# Reading the interface between a minibinder and a peptidase M15A domain protein

The target is a peptidase M15A C-terminal domain-containing protein from Gammaproteobacteria; the sequence here may be a single domain of it.

Target sequence: MKPWHFAILAIGVIIVSKILSKPKLKHFAPSEFGAWYPLMNSELLQKLDALREELGSPIHVSPVNGALGRHGGSGDHSQHNVDMWGEVRAIDVFPTLNGEYITTAQQRQTVYDAARKVGFTGIGLYTDTQPGNMLHVDVRTDKTESQPALWSRVGGDYMGIGEVLA

The site lies toward the target's C-terminus, where strands and loops present aromatic and methionine side chains, exposed backbone and several charges. Facing it is a helical minibinder of 68 residues.

Starting binder: NEERDAVLQLAYDAFRAGDYAEAIRHGKRLFEEEADPPALRLRRLRILLNYAISGKDDATYRQYVSQL

Predicted starting complex, target first:
């Protein structure tokens, strides 16, 4: 067996081992995280599943590039950047309430309260997205559940979370 | 211009990191540029006041709110 065959086999073993180590989720299939699934942080996955349970309504992973992981280099401190953290610590999703995408301050408040309850340490709400408002959640280690990083985006401007809540 | 866009990006990055003191510092730099049109100045003022609230910086909030 040539040396590059061992490298390919070792990569395959690492990927399968990471997949097998992931928590079983009640509400999400591994395929919903695409090629990023082996790099998804386990606490992130567990809290996303708990958020879905709390809302009682589907949560759709955003299909855009960067909604899961990205290769942002050593200067990109985003929780999405695997080059900084060695894993995906954040996810961008489109939550629903009663089967409908959220678009109102009261709906954003409900989703925000649920995200706080399940214990995300970074929470962003984006009101300038389609098909509804986007929720960013993360499991950053430089904040706590009682003092998370909180923000919104309104018409392209990053604002305080209170701008978009009821 | 490119210099002000860079400062805005620094403010946004700090704010999303939850580094409110740093976000406020950059927000002040943006707002105090006197050459900006009134609509842009108002937009930057609202950003700065937002960041002062998020960072619980009462002194900054009181200093700038009268210009809203």
């Amino acid at each position: 067996m040539k040396p590059w065959h061992f490298a390919i086999l070792a990569i395959g073993v690492i990927i399968v081992s990471k997949i097998l180590s992931k928590p079983k989720l009640k509400h999400f299939a591994p395929s919903e995280f695409g090629a990023w699934y082996p790099l998804m942080n386990s606490e992130l996955l567990q809290k996303l599943d708990a958020l879905r349970e709390e809302l009682g309504s589907p949560i759709h992973v955003s299909p855009v590039n960067g909604a899961l992981g990205r290769h942002g280099g050593s200067g990109d401190h985003s929780q999405h950047n695997v080059d900084m953290w060695g894993e995906v610590r954040a996810i961008d999703v489109f939550p629903t309430l009663n089967g409908e995408y959220i678009t109102t301050a009261q709906q954003r408040q409900t989703v925000y309260d649920a995200a706080r309850k399940v214990g995300f340490t970074g929470i962003g709400l984006y009101t300038d997205t389609q098909p509804g408002n986007m929720l960013h959640v993360d499991v950053r280690t430089d904040k706590t559940e009682s003092q998370p990083a909180l923000w919104s985006r309104v018409g392209g401007d990053y604002m305080g979370i209170g701008e978009v809540l009821a | 211009n490119e210099e002000r866009d860079a400062v805005l990006q620094l403010a946004y990055d700090a704010f999303r990191a939850g580094d409110y003191a740093e976000a406020i510092r950059h927000g002040k730099r943006l707002f105090e540029e006197e050459a900006d049109p009134p609509a842009l100045r108002l937009r930057r003022l609202r950003i700065l006041l937002n960041y002062a609230i998020s960072g619980k910086d009462d002194a900054t909030y009181r200093q700038y709110v009268s210009q809203l």

At the start, the binder's first helix sets Y12, F15 and R16 against a patch that includes target W151, D157 and Y158. Its third helix brings R43, I47, N50 and Y51 to the target stretch from D157 to E163.

Every structure and outcome here is a computed prediction, and none is measured in an experiment. Each trial makes substitutions in the incumbent, the best design so far, and is judged against it.

## Trial 1: R16K and Y51I

Problem: Do R16K and Y51I weaken predicted binding?

Solution: Yes, greatly. In the incumbent, binder R16 lies against target W151 and Y158, hydrogen-bonds to Y158 and makes a backbone hydrogen bond to target R140. Binder Y51 bonds to the backbone of that same Y158. The variant cannot be placed reliably. Lysine keeps the charge but lacks arginine's flat guanidinium group, and isoleucine has no hydroxyl, so either loss could matter.

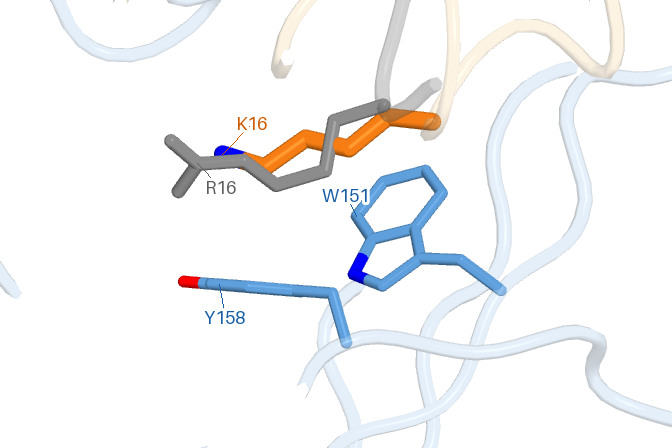
R16K beside target W151 and Y158, with the old side chain gray, the new one orange and target residues blue. These views use one predicted model apiece and draw its polar contacts as dashes; some don't hold up in repeat predictions, and the text doesn't count them.

## Trial 2: F15W and I47R

Problem: Do F15W and I47R strengthen the binder's hold on the target?

Solution: No, predicted binding gets much weaker. Binder F15 rests on target W151, M159 and G160, and binder I47 also leans on that methionine. No dependable pose emerges for the variant. A larger ring may crowd this patch, and a charged arginine may make a poor partner for methionine.

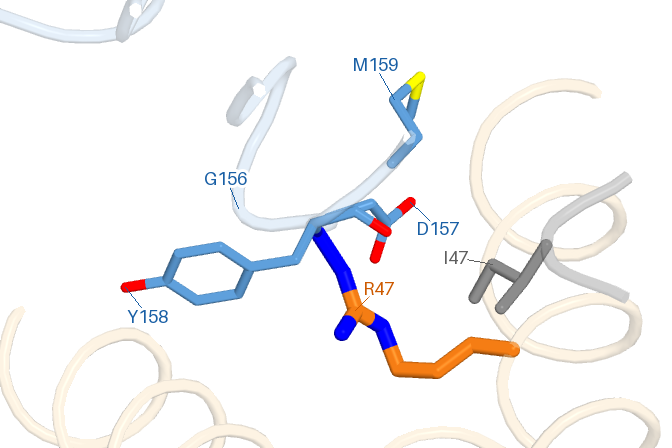
I47R with target G156, D157, Y158 and M159.

## Trial 3: R16L and S54Q

Problem: What verdict describes the binding consequence of R16L with S54Q?

Solution: Decline. The predicted drop is steep, and the binder's placement becomes uncertain. Leucine could cover an aromatic surface but cannot supply arginine's side-chain hydrogen bond to target Y158. Binder S54, in the third helix, only grazes target G160, making R16L the likelier, though unproven, cause.

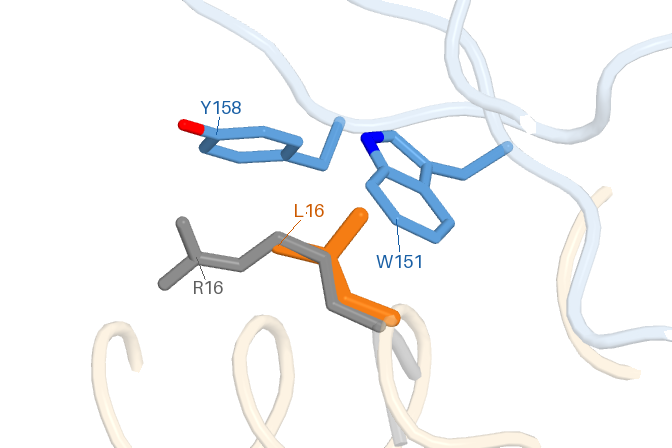
R16L near target W151 and Y158, overlaid on the incumbent's pose.

## Trial 4: I47R and S54A

Problem: Is I47R with S54A enhancing, neutral or detrimental for affinity?

Solution: Strongly detrimental, by prediction, with no trustworthy pose. Alanine removes a hydroxyl at the fringe of the interface, while arginine replaces a nonpolar contact with target M159. I47R has now fared badly with two different partners, which suggests that this spot prefers a hydrophobic side chain.

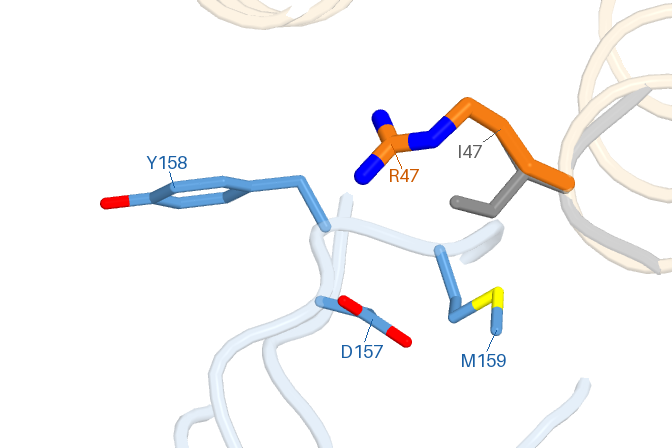
I47R near target D157, Y158 and M159, overlaid on the incumbent's pose.

## Trial 5: F15M and G18H

Problem: Do F15M and G18H weaken binding?

Solution: Yes, modelled binding falls sharply, and the new contacts cannot be read. Methionine replaces the ring beside target W151 with a flexible chain. Binder G18, in the loop after the first helix, makes a backbone hydrogen bond to target K143. Glycine allows backbone angles that other residues resist, so histidine may distort this turn.

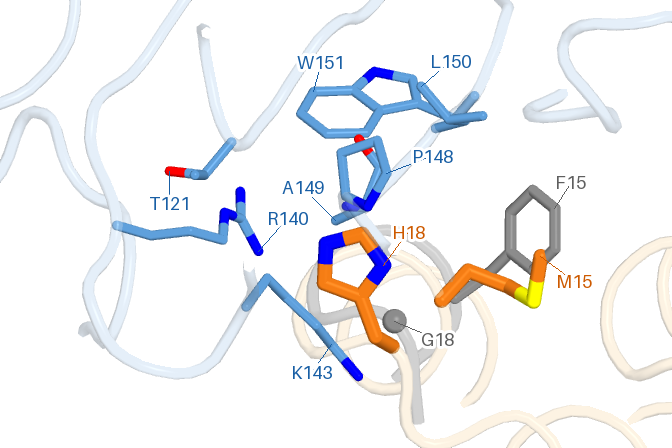
F15M and G18H near target R140, K143, L150 and W151, overlaid on the incumbent's pose.

## Trial 6: R44F and N50S

Problem: Do R44F and N50S tighten the binder's grip?

Solution: Yes, predicted binding is much stronger, and this variant becomes the incumbent. Both positions lie in the third helix. Serine keeps asparagine's hydrogen bonds to target E163 and the G160 backbone, but nestles against E163 instead of M159. Binder I47 also gains contact with target D157. The shorter side chain may let the helix seat more closely. Position 44 has no lasting target contact before or after, yet R44F could act indirectly, so the gain belongs to the pair.

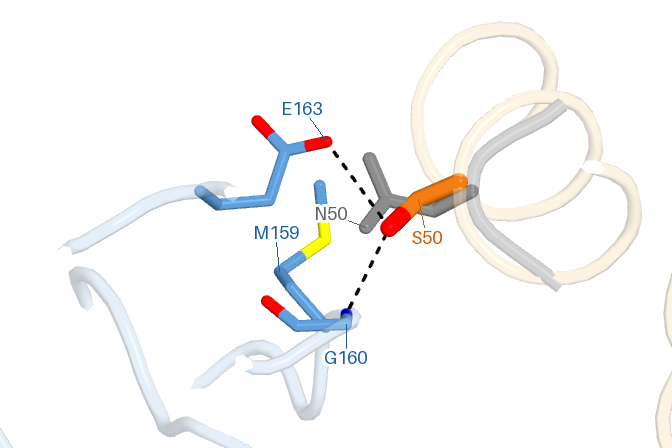
N50S with target M159, G160 and E163.

## Trial 7: Y12Q and R16K

Problem: What do Y12Q and R16K bring for binding?

Solution: Decline, and the prediction makes it a large one. Binder Q12 still touches target Y158 but loses tyrosine's hydrogen bond and packing with D157. Binder K16 keeps arginine's packing and backbone bond but drops the hydrogen bond to target Y158. Elsewhere, binder I47 and Y51 lose their packing against target M159 and Y158, respectively. The first helix's hydrogen bonds may therefore help position the third helix too.

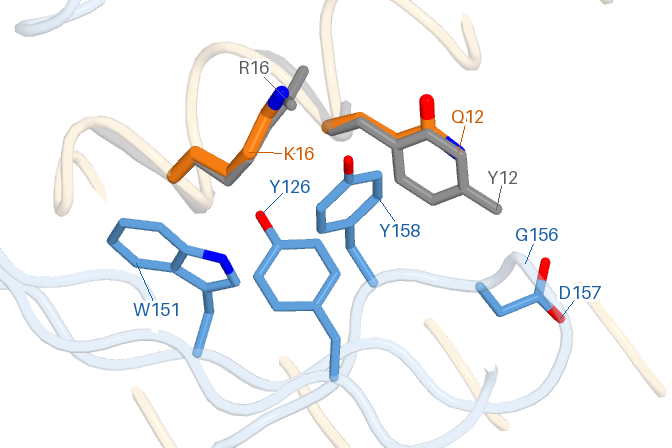
Y12Q and R16K with target W151, D157 and Y158.

## Trial 8: Y12D and R16K

Problem: How should Y12D with R16K be classed: enhancing, neutral or detrimental?

Solution: Detrimental to computed affinity, by a wide margin, and no convincing complex forms. Aspartate is much shorter than tyrosine and puts a negative charge where a hydrogen bond to target D157 is made. Repulsion plausibly compounds any cost of lysine at binder position 16.

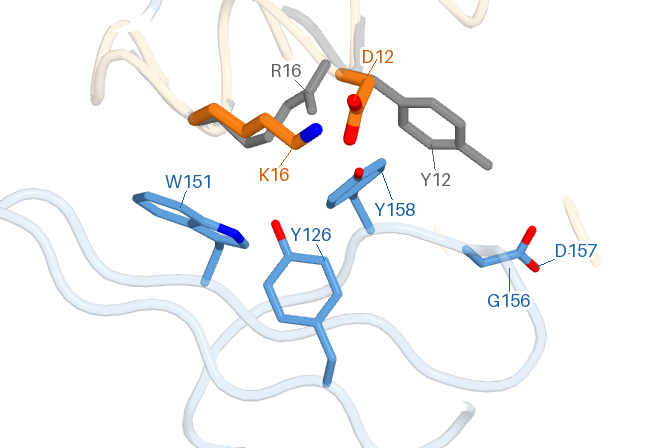
Y12D and R16K near target W151, D157 and Y158, overlaid on the incumbent's pose.

## Trial 9: Y12L and R16D

Problem: Do Y12L and R16D loosen the interaction?

Solution: Yes, binding is expected to be far weaker, and the pose is unresolved. Leucine's side chain cannot hydrogen-bond to target D157. Aspartate reverses arginine's charge and probably lacks the reach to cover target W151 and Y158.

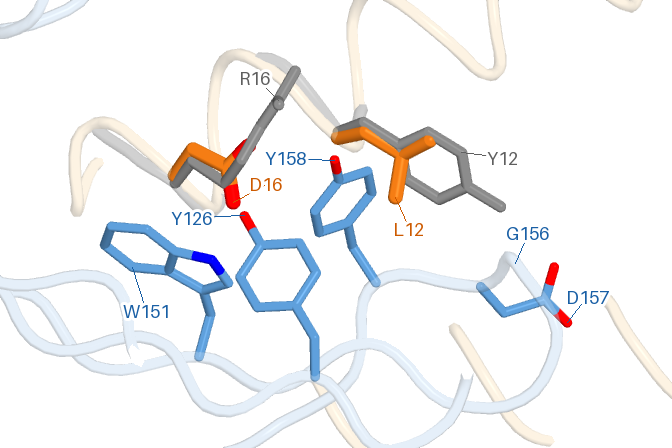
Y12L and R16D near target W151, D157 and Y158, overlaid on the incumbent's pose.

## Trial 10: Y12L and S50Q

Problem: Do Y12L and S50Q strengthen binding?

Solution: No, predicted binding weakens greatly, leaving no reliable arrangement to inspect. Leucine again removes the hydroxyl available to target D157. Glutamine remains polar, but may be too long for the place serine occupies beside target G160 and E163.

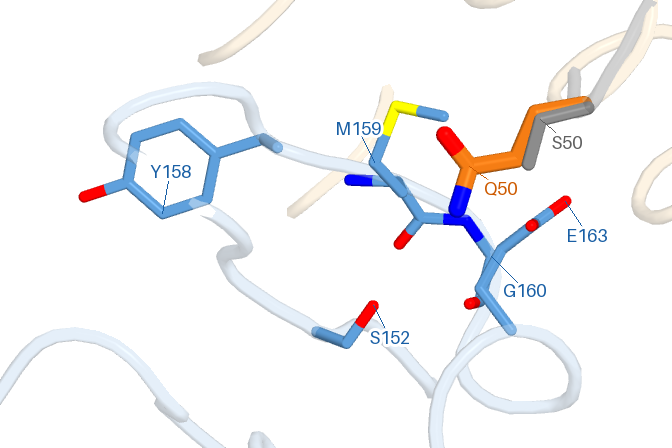
S50Q near target M159, G160 and E163, overlaid on the incumbent's pose.

## Trial 11: Y12E and R43P

Problem: Which word sums up the effect of Y12E and R43P on binding?

Solution: Decline. The computed loss is large, with no settled pose. Binder Y12 and R43 both engage target D157, through a hydrogen bond and a salt bridge. Glutamate brings a like charge toward that aspartate, while proline removes the bridge and may disturb the third helix.

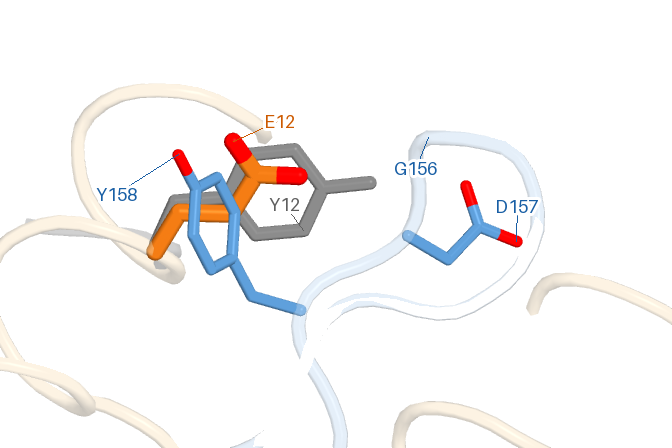
Y12E near target G156, D157 and Y158, overlaid on the incumbent's pose.

## Trial 12: R16Y and Y20L

Problem: Are R16Y and Y20L together enhancing, neutral or detrimental?

Solution: Heavily detrimental to predicted affinity, and the variant's position is unclear. Tyrosine offers a flat face, but may not reproduce arginine's bonding geometry at target Y158. Binder Y20, in the second helix, only brushes target P148, A149 and L150, though its replacement could also contribute.

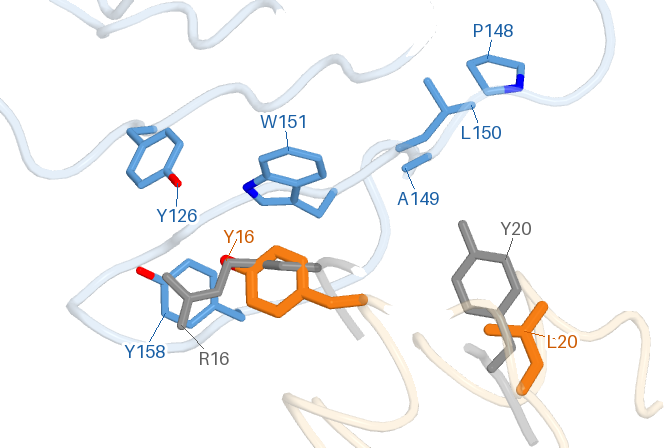
R16Y and Y20L with target P148, A149, L150, W151 and Y158.

## Trial 13: Y20L and S50Q

Problem: Does combining Y20L with S50Q weaken binding?

Solution: Yes, substantially, in the prediction. Binder L20 makes no persistent target contact. Binder Q50 still hydrogen-bonds to target E163, but loses the bond to the G160 backbone and leans on M159, as asparagine does in the starting design. This fits a preference for a small polar residue here, without separating it from the loss of Y20.

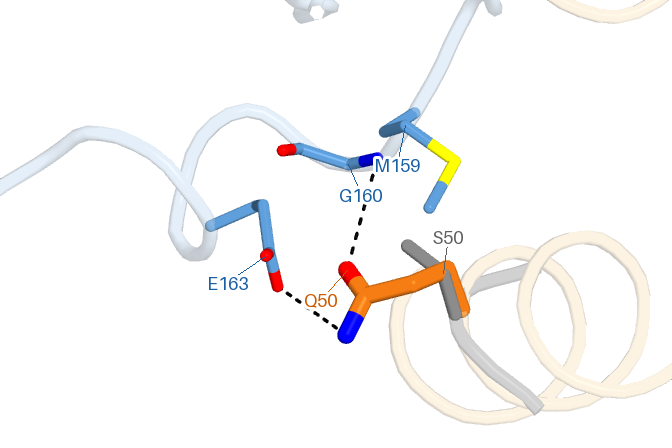
S50Q with target M159, G160 and E163.

## Trial 14: Y12W and R16W

Problem: Do Y12W and R16W give the binder a firmer hold?

Solution: No, the modelled hold is far weaker, with no credible pose. Target W151 and Y158 might seem to invite more aromatic surface. Two bulky indoles, however, probably cannot place their hydrogen-bond donors where tyrosine and arginine reach target D157 and Y158.

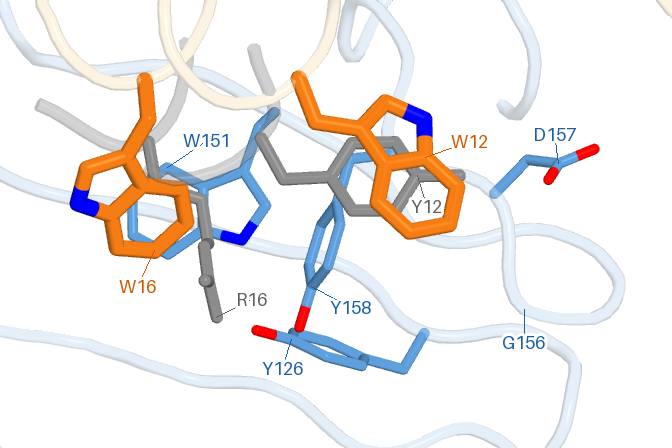
Y12W and R16W with target W151, D157 and Y158.

## Trial 15: F15I and R46F

Problem: What verdict captures binding after F15I and R46F?

Solution: Decline, predicted to be severe. The binder adopts a different pose. Position 15 leaves target W151, M159 and G160 for target V16, I19 and L20, in the hydrophobic N-terminal segment. Binder R46, in the third helix, skims target M159, whereas F46 lightly meets target I8, I11 and I15. Trading a charge for an oily ring may encourage this competing placement.

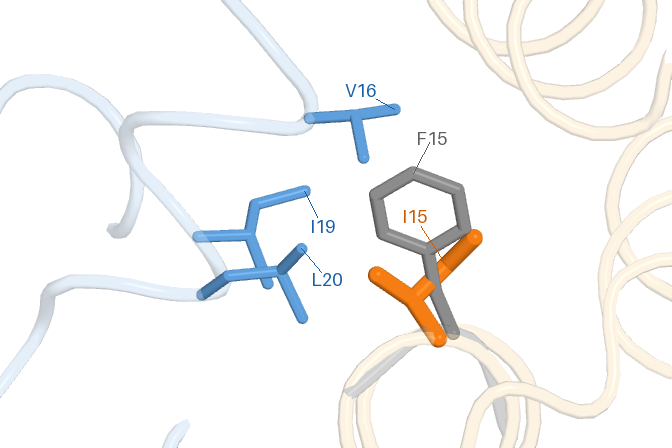
F15I with target V16, I19 and L20, the incumbent overlaid on the variant's pose.

## Trial 16: F15I and G27A

Problem: Is F15I with G27A enhancing, neutral or detrimental?

Solution: Strongly enhancing for predicted affinity, so both substitutions join the incumbent. Binder I15 makes only glancing contact with target L150, W151, Y158 and M159, in place of phenylalanine's packing. In the nearby loop, binder D19 gains a salt bridge to target K143 as binder G18 loses its backbone bond to that lysine.

Position 27, in the second helix, has no sustained target contact either way, but alanine favors helices more than glycine does and may steady the fold. Neither substitution can take sole credit. Set beside trial 15, this shows how differently F15I fares with different partners.

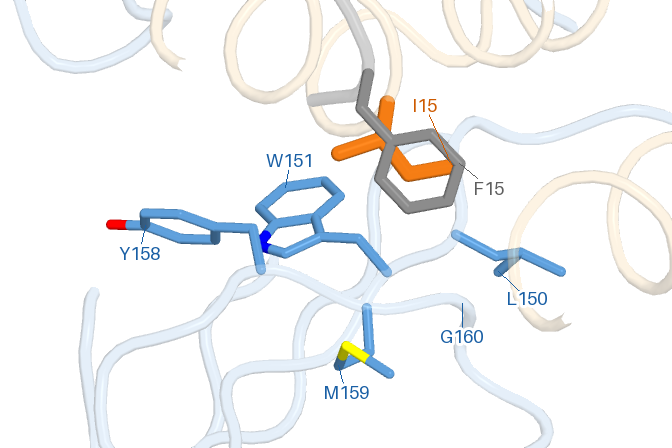
F15I with target L150, W151, Y158, M159 and G160.

## Trial 17: Y20F and R43H

Problem: Do Y20F and R43H weaken binding?

Solution: Yes, expected binding drops greatly, and no pose can be trusted. In this incumbent, binder Y20 hydrogen-bonds to the backbone of target P148 and L150, using a hydroxyl that phenylalanine lacks. Histidine, shorter than arginine and mostly neutral, is unlikely to preserve the salt bridge to target D157.

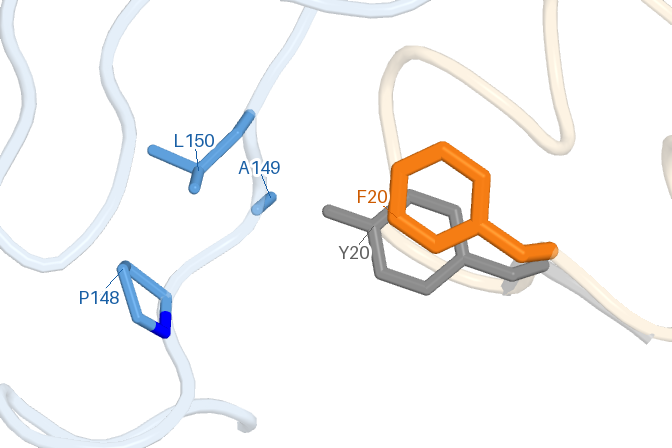
Y20F near target P148, A149 and L150, overlaid on the incumbent's pose.

## What this target wants from a binder

The best design comes from trial 16 and carries F15I, G27A, R44F and N50S. It ranks far above the start, with a confidently predicted interface.

Final binder: NEERDAVLQLAYDAIRAGDYAEAIRHAKRLFEEEADPPALRLRFLRILLSYAISGKDDATYRQYVSQL

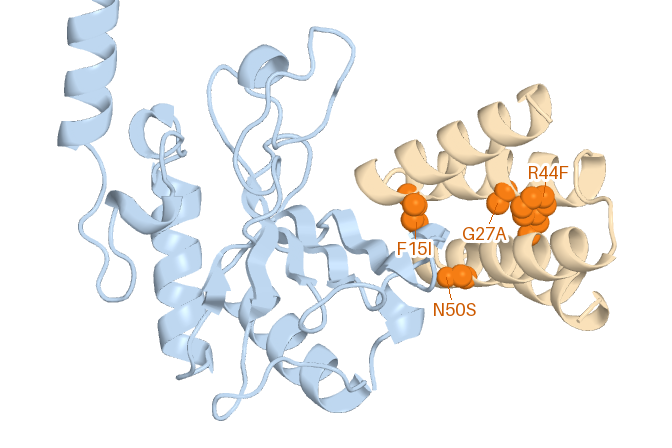
The final complex, with the target pale blue, the binder pale orange and side chains that differ from the start as orange spheres.

Because the substitutions come in pairs, preferences at single positions are inferences. On the binder's first helix, the predictions favor Y12 and R16, which combine flat packing surfaces with hydrogen bonds around target W151, D157 and Y158. Position 15 need not be aromatic, since isoleucine serves alongside A27. Further along, they favor an acidic D19 opposite target K143 and the hydroxyl of binder Y20 against the target backbone.

On the third helix, they favor a positive R43 for target D157, a hydrophobic I47 for target M159, and a small polar S50 for target G160 and E163. Binder Y51 completes this face, bonding to the backbone of target Y158 and resting against Y158 and M159.

The predictions argue against replacing binder Y12 or R16, even with similar residues, and against acids near target D157, arginine at binder position 47 or glutamine at 50. They also counsel care with added hydrophobic surface, as at binder position 46, which may draw the binder toward the target's N-terminal segment.